Scientist: The target is a YggL family protein from an unclassified Caballeronia: MAKNYNRRQRKKLHLGEFQELVFRARAQLVQALDAEQIDILIDTFLEECVEANGMLVCGGINEDGLAFCVQSERLRGSATDSQREIMRQWLEGRPEFIDIEISALMDGWYGYPDD

The starting design is a 63-residue minibinder: MKKKISKEELENLLEKIENGDFKRIKVLVNGFIIFVKAYKDSKFLKREAKKMLKEAYEKQQKQ

The predicted pose of the binder on its target:
């Protein structure tokens, strides 16, 4: 949908080549984990899955499960389907998680639900 | 671990997120461990992280 924005306007508004795609994910825990187990699990997740594969993340975890959103670490970059697949495989490879859901890529600025 | 954070602690965390002066955040609020790995220029994730912290704090206050 062209609105005749120039490059500077597209960069400021995160449009066109400056679109930033993101995705969400969630999973349930197979069984409850204590606080130490959760702390170690999150550090392992951040190191092995997120940081090792060019991703940034924010989310939450409790006894019921894990939910988070993901952005590329590259400035103004988009998350990719390859990163979605890496995320799925890492979660599936861990014994702690079940019912893993990885969303499609979506626009982080204009297509992301606020609720 | 039902640790309550104060409003001062919340404000300090929100400022830390906004300034990007962190490598990783892990904080327990209202029964959730909230975790963030982002950079100072990660406007999307900073918005999401602040929203999550504020919502968790508000739920803590309703107990």
């Amino acid at each position: 949908m062209a609105k005749n924005y120039n490059r500077r306007q597209r960069k400021k508004l995160h449009l066109g080549e400056f679109q930033e795609l993101v995705f969400r994910a969630r999973a349930q825990l197979v069984q409850a984990l204590d606080a130490e187990q959760i702390d170690i699990l999150i550090d392992t997740f951040l190191e092995e899955c997120v940081e090792a594969n060019g991703m940034l993340v924010c989310g939450g975890i409790n006894e019921d499960g894990l939910a988070f959103c993901v952005q590329s670490e590259r400035l103004r970059g988009s998350a990719t389907d390859s990163q979605r697949e890496i995320m799925r495989q890492w979660l599936e490879g861990r014994p702690e998680f079940i019912d893993i859901e990885i969303s499609a890529l979506m626009d982080g600025w204009y297509g992301y639900p606020d609720d | 671990m039902k640790k309550k954070i104060s409003k001062e602690e919340l404000e300090n965390l929100l400022e830390k997120i906004e300034n990007g002066d962190f490598k990783r955040i892990k904080v327990l609020v209202n029964g959730f461990i909230i975790f963030v790995k982002a950079y100072k220029d990660s406007k999307f994730l900073k918005r999401e992280a602040k929203k999550m912290l504020k919502e968790a704090y508000e739920k803590q206050q309703k107990q």

Where do they meet?

Colleague: The binder's second strand pairs with the target strand running from L56 to N62. On one side lies a target helix bearing D39, I42, D43 and E51. On the other, the binder's second helix covers the target's sheet and reaches its loop at G108 and W109. Nothing here has been made or measured, so all structures and binding effects are predictions.

Scientist: Each step starts from the working design, the best so far. Is the binder replacement K26I beneficial?

Colleague: No, it is predicted to be inconsequential, so K26 stays. On the first strand, lysine forms salt bridges with target D39 and D43 and rests against I42. Isoleucine gives up the bridges and only grazes the helix, which suggests they are dispensable.

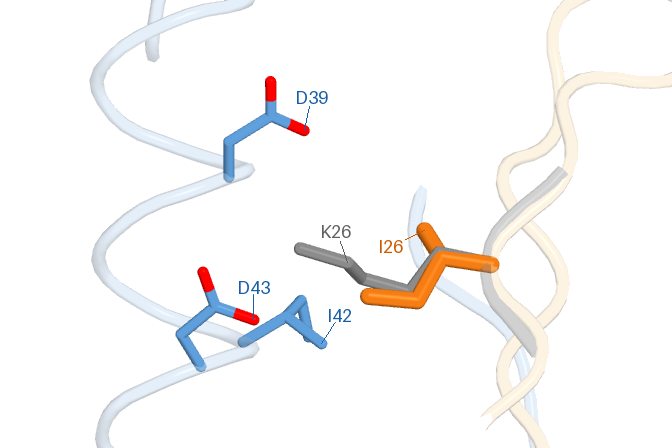
K26I near target D39, I42 and D43, with the old side chain gray, the new one orange and target residues blue. The close-ups each come from a single predicted structure, whose polar contacts are dashed; the text goes by what most predictions agree on, which may be fewer bonds.

Scientist: Should I expect V36G to leave binding intact, or change it?

Colleague: Change it for the worse, in the prediction. Valine, on the pairing strand, lies against target C58, which glycine hardly reaches. Glycine's flexibility probably also unsettles the strand. V36 stays.

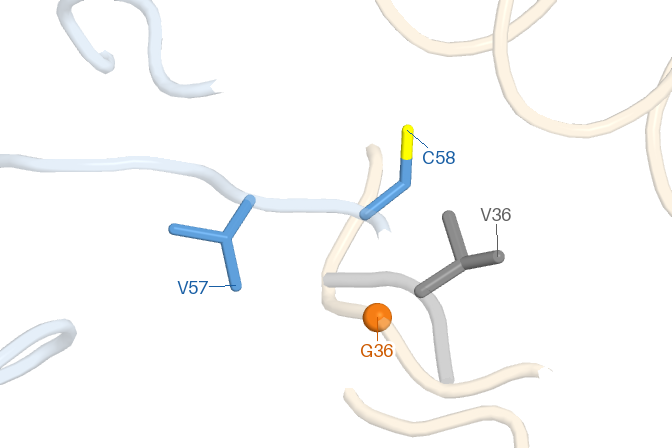
V36G beside target V57 and C58.

Scientist: Is F32M bad news for binding?

Colleague: No, it is predicted to be good news, and it joins the working design. At the start of the pairing strand, phenylalanine leans on target N62, while methionine settles against G60 and I61. A flexible chain may fit there more easily than a rigid ring.

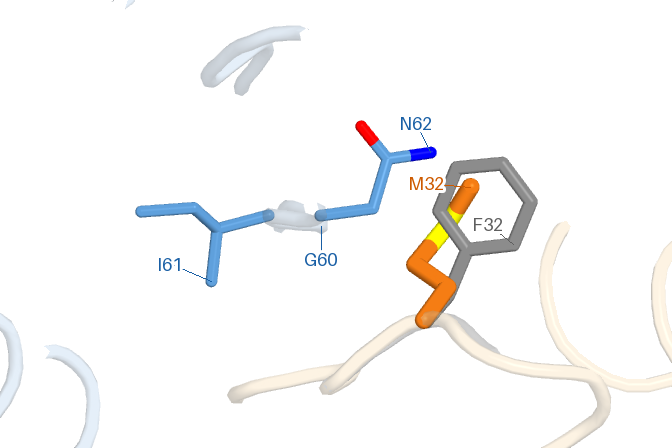
F32M beside target G60, I61 and N62.

Scientist: How does A49G compare with the working design?

Colleague: Its predicted affinity falls short, so A49 stays. Alanine's methyl group reaches from the second helix to target C58, and glycine all but loses that contact. It may weaken the helix too.

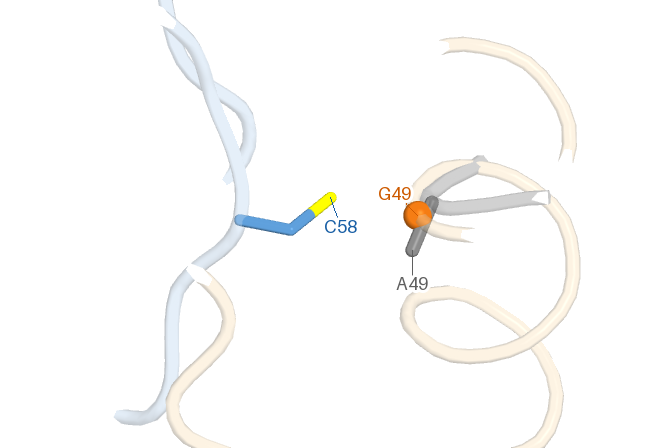
A49G beside target C58.

Scientist: Say we introduce M1L. Gain, loss or no real change?

Colleague: No real change is expected, and it isn't kept. Neither side chain at the binder's tip makes lasting contact with the target.

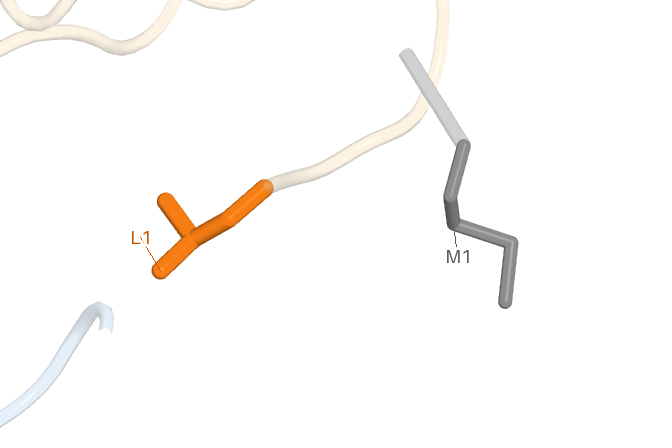
M1L, with the old binder laid onto the new pose and no target residue near enough to draw.

Scientist: What would you expect from R24K, M32F, V36G and K43E together?

Colleague: Expect much weaker binding; none is kept. The binder's loop residue R24 forms salt bridges with target D43, E47 and E51, whereas lysine holds only D43. On the second helix, K43E loses contact with target W109. M32F and V36G restore two residues that fared worse earlier, so the blame can't be apportioned.

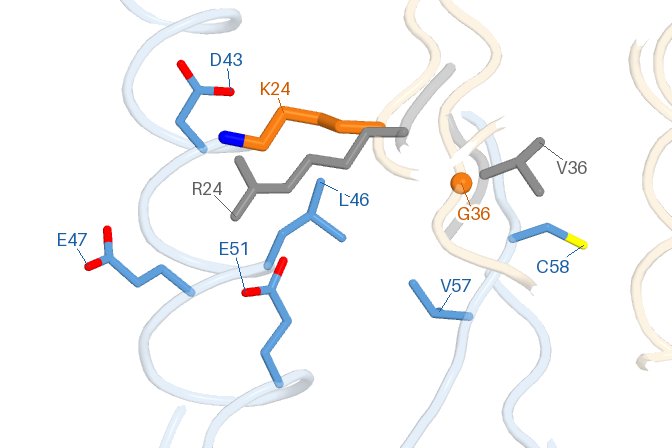
R24K and V36G with target D43, L46, E47, E51, V57 and C58.

Scientist: Can M1L, I33V, Y39K and F44I together be regarded as beneficial?

Colleague: Yes, the prediction improves, and all four are carried forward. On the second helix, I44 retains target V22 and G108 but trades phenylalanine's contacts with C69, Q71 and Y112 for E20 and W109. The binder's loop residue K39 still rests on target L56 and now hydrogen-bonds to the backbone of E73. V33 preserves the contacts with target I38 and I61, and L1 remains free. No single replacement can be credited.

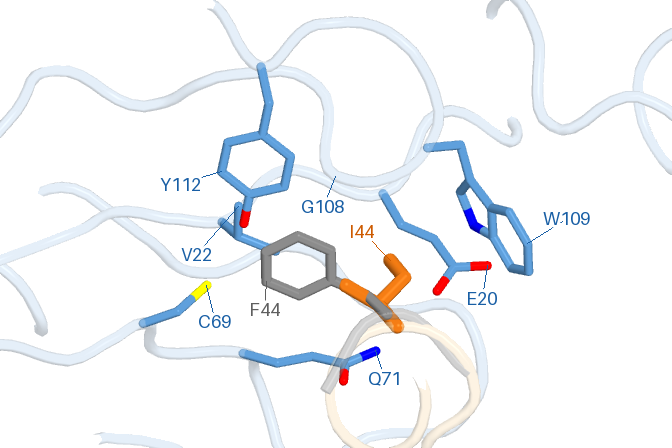
F44I among target E20, V22, C69, Q71, G108, W109 and Y112.

Scientist: Would K26I, F35W, K37R and I44D leave binding intact?

Colleague: No, predicted binding is far worse, and they are dropped. The binder has no reliable placement, so the new contacts are unknown. F35, on the pairing strand, fills a hydrophobic pocket lined by target I42, F45, V57, L66 and F68, where tryptophan may be too large. Aspartate puts a charge where I44 meets target V22 and W109. Binder K37's salt bridge to target E51 could also be disturbed, while K26I was neutral alone.

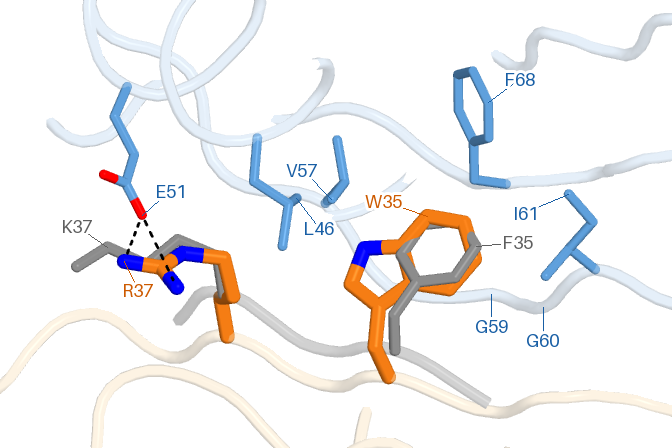
F35W and K37R with target L46, E51, V57, G59, G60, I61 and F68.

Scientist: Is M32K bad news?

Colleague: Neither good nor bad, as modelled, so M32 stays. Methionine now touches target G60 and N62. Lysine keeps G60, presumably through the nonpolar part of its chain.

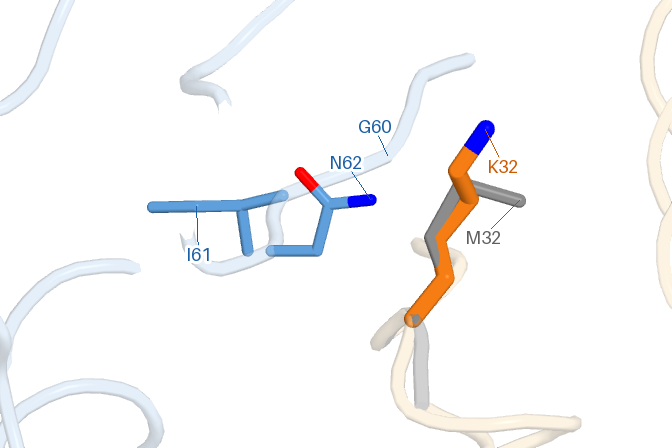
M32K near target G60, I61 and N62.

Scientist: How does M32N compare with the working design?

Colleague: It matches it closely in predicted affinity and isn't adopted. Asparagine swaps methionine's packing for a hydrogen bond to target N62. Perhaps the earlier gain here owed more to removing the ring than to adding methionine.

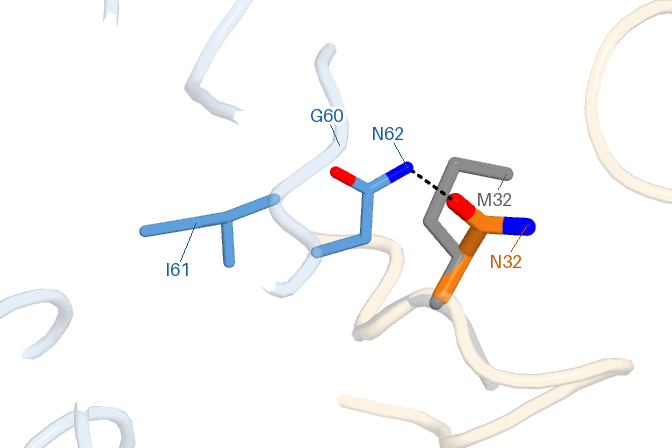
M32N near target G60, I61 and N62.

Scientist: Say we make K43W. Gain, loss or no real change?

Colleague: No real change is predicted, and binder K43 stays. Both side chains lie against target W109, and the larger aromatic surface finds no further partner.

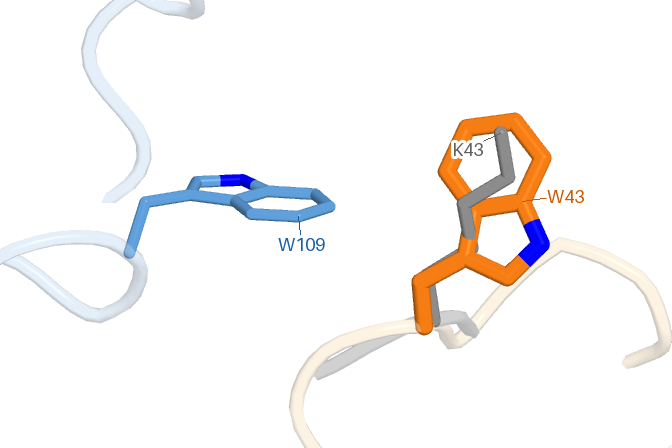
K43W beside target W109.

Scientist: What would you expect from K26L, F35N, A38I and R47L?

Colleague: Expect far weaker binding, with no trustworthy pose; all are discarded. Asparagine is small and polar for the pocket F35 fills, making it a plausible suspect. But leucines also remove binder K26's salt bridges and binder R47's hydrogen bond to the backbone of target G108, while A38I adds bulk to a loop near target L56.

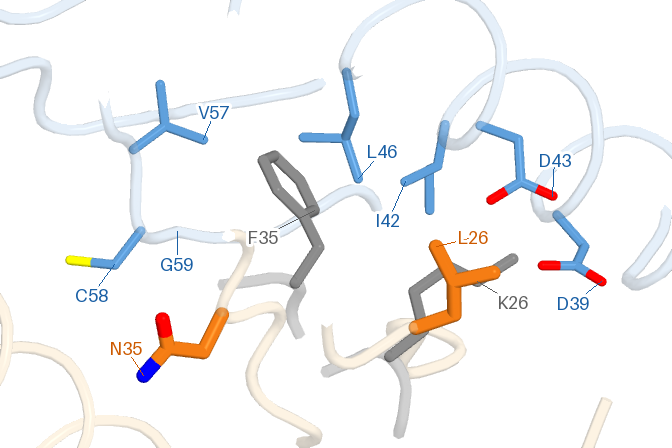
F35N and K26L with target D39, I42, D43, L46, V57, C58 and G59.

Scientist: Is G31D beneficial?

Colleague: Yes, it is predicted to help, and it enters the working design. In the loop before the pairing strand, both glycine and aspartate merely brush target I61 and N62. Binder L1 gains a contact with target A35, but the local contacts don't explain the improvement.

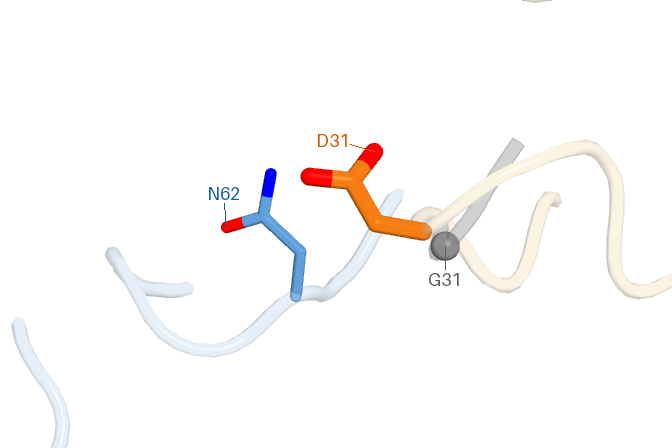
G31D near target N62.

Scientist: Should K26T, M32I, V36F and K39T together leave binding intact, or change it?

Colleague: Leave it about intact, by prediction, so the working design stands. Binder T26 loses the salt bridges, and T39 loses the hydrogen bond to target E73 while retaining L56. I32 keeps target G60, and F36 covers C58, which valine by now scarcely touches. Gains and losses may cancel, or each may be small.

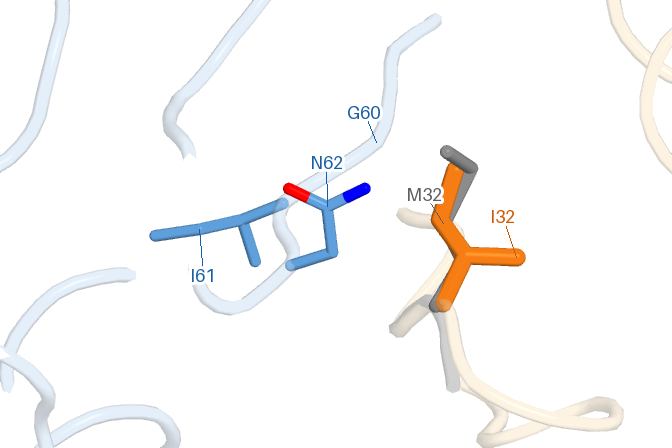
M32I near target G60, I61 and N62.

Scientist: Is K26N bad news?

Colleague: Neither good nor bad in the prediction, and K26 remains. Asparagine offers a hydrogen bond to target D39 in place of the salt bridges and the contact with I42. Again, the charge seems optional.

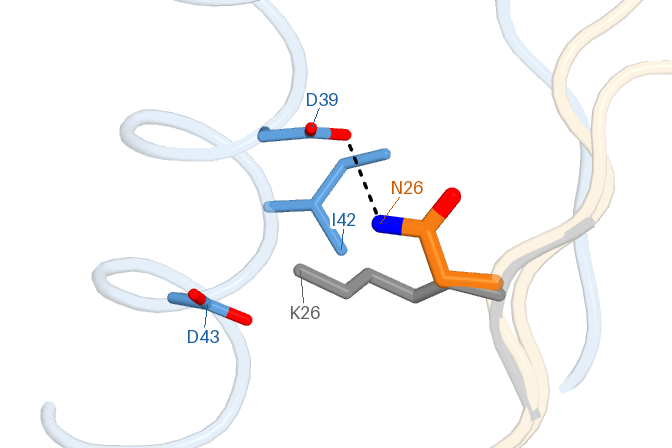
K26N near target D39, I42 and D43.

Scientist: How does a variant with L1D, F35Y, K39Y and A49V compare?

Colleague: Its computed affinity falls far short, and it is set aside. Y35 keeps the backbone hydrogen bond to target G59, but rests on L46 and V57 and loses most of the pocket, perhaps because its hydroxyl is hard to bury. Binder V33 also loses target I38 and I61, D1 leaves A35, and Y39 loses the bond to E73. V49 does press on target C58. The pocket is a likely cause, though not an isolated one.

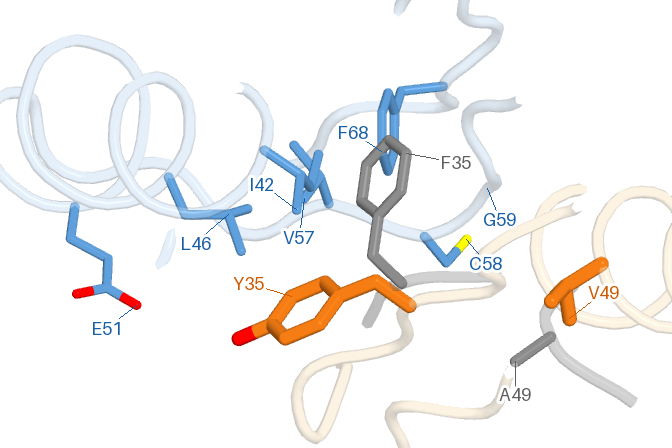
F35Y and A49V with target I42, L46, E51, V57, C58, G59 and F68.

Scientist: Say we introduce D31L. Gain, loss or no real change?

Colleague: A large predicted loss, so D31 stays. Leucine, like aspartate, only skims target I61 and N62, so the contacts offer little explanation. Aspartate and glycine both suit tight turns better than leucine, which hints that the binder's loop shape matters.

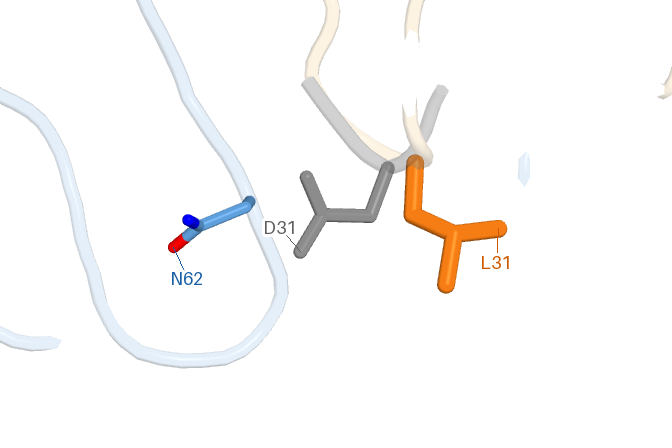
D31L near target N62.

Scientist: Which design is best overall?

Colleague: The one carrying M1L, G31D, F32M, I33V, Y39K and F44I. It is predicted to bind far better than the start, with a confidently modelled interface: LKKKISKEELENLLEKIENGDFKRIKVLVNDMVIFVKAKKDSKILKREAKKMLKEAYEKQQKQ

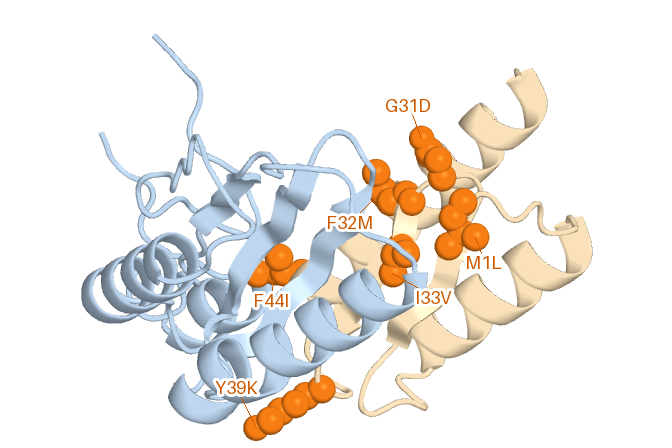
The final complex, with the target pale blue, the binder pale orange and side chains that differ from the start as orange spheres.

Scientist: So what does this target want from a binder?

Colleague: The predictions favor a strand paired with the target's through binder positions 33, 35 and 37, with phenylalanine at 35 filling the hydrophobic pocket. Every variant that changes it fares far worse, though always alongside other replacements. On the second helix, the best design uses nonpolar I44, L45 and M52 to cover the target's sheet. Binder R24 and K37 meet the acidic helix, and R47 holds the backbone at target G108, although none is changed alone.

Aspartate is favored at binder position 31, and a non-aromatic side chain at 32. Position 26 tolerates uncharged residues, and 43 accepts lysine or tryptophan. The predictions argue against glycine at 36 or 49, and strongly against leucine at 31.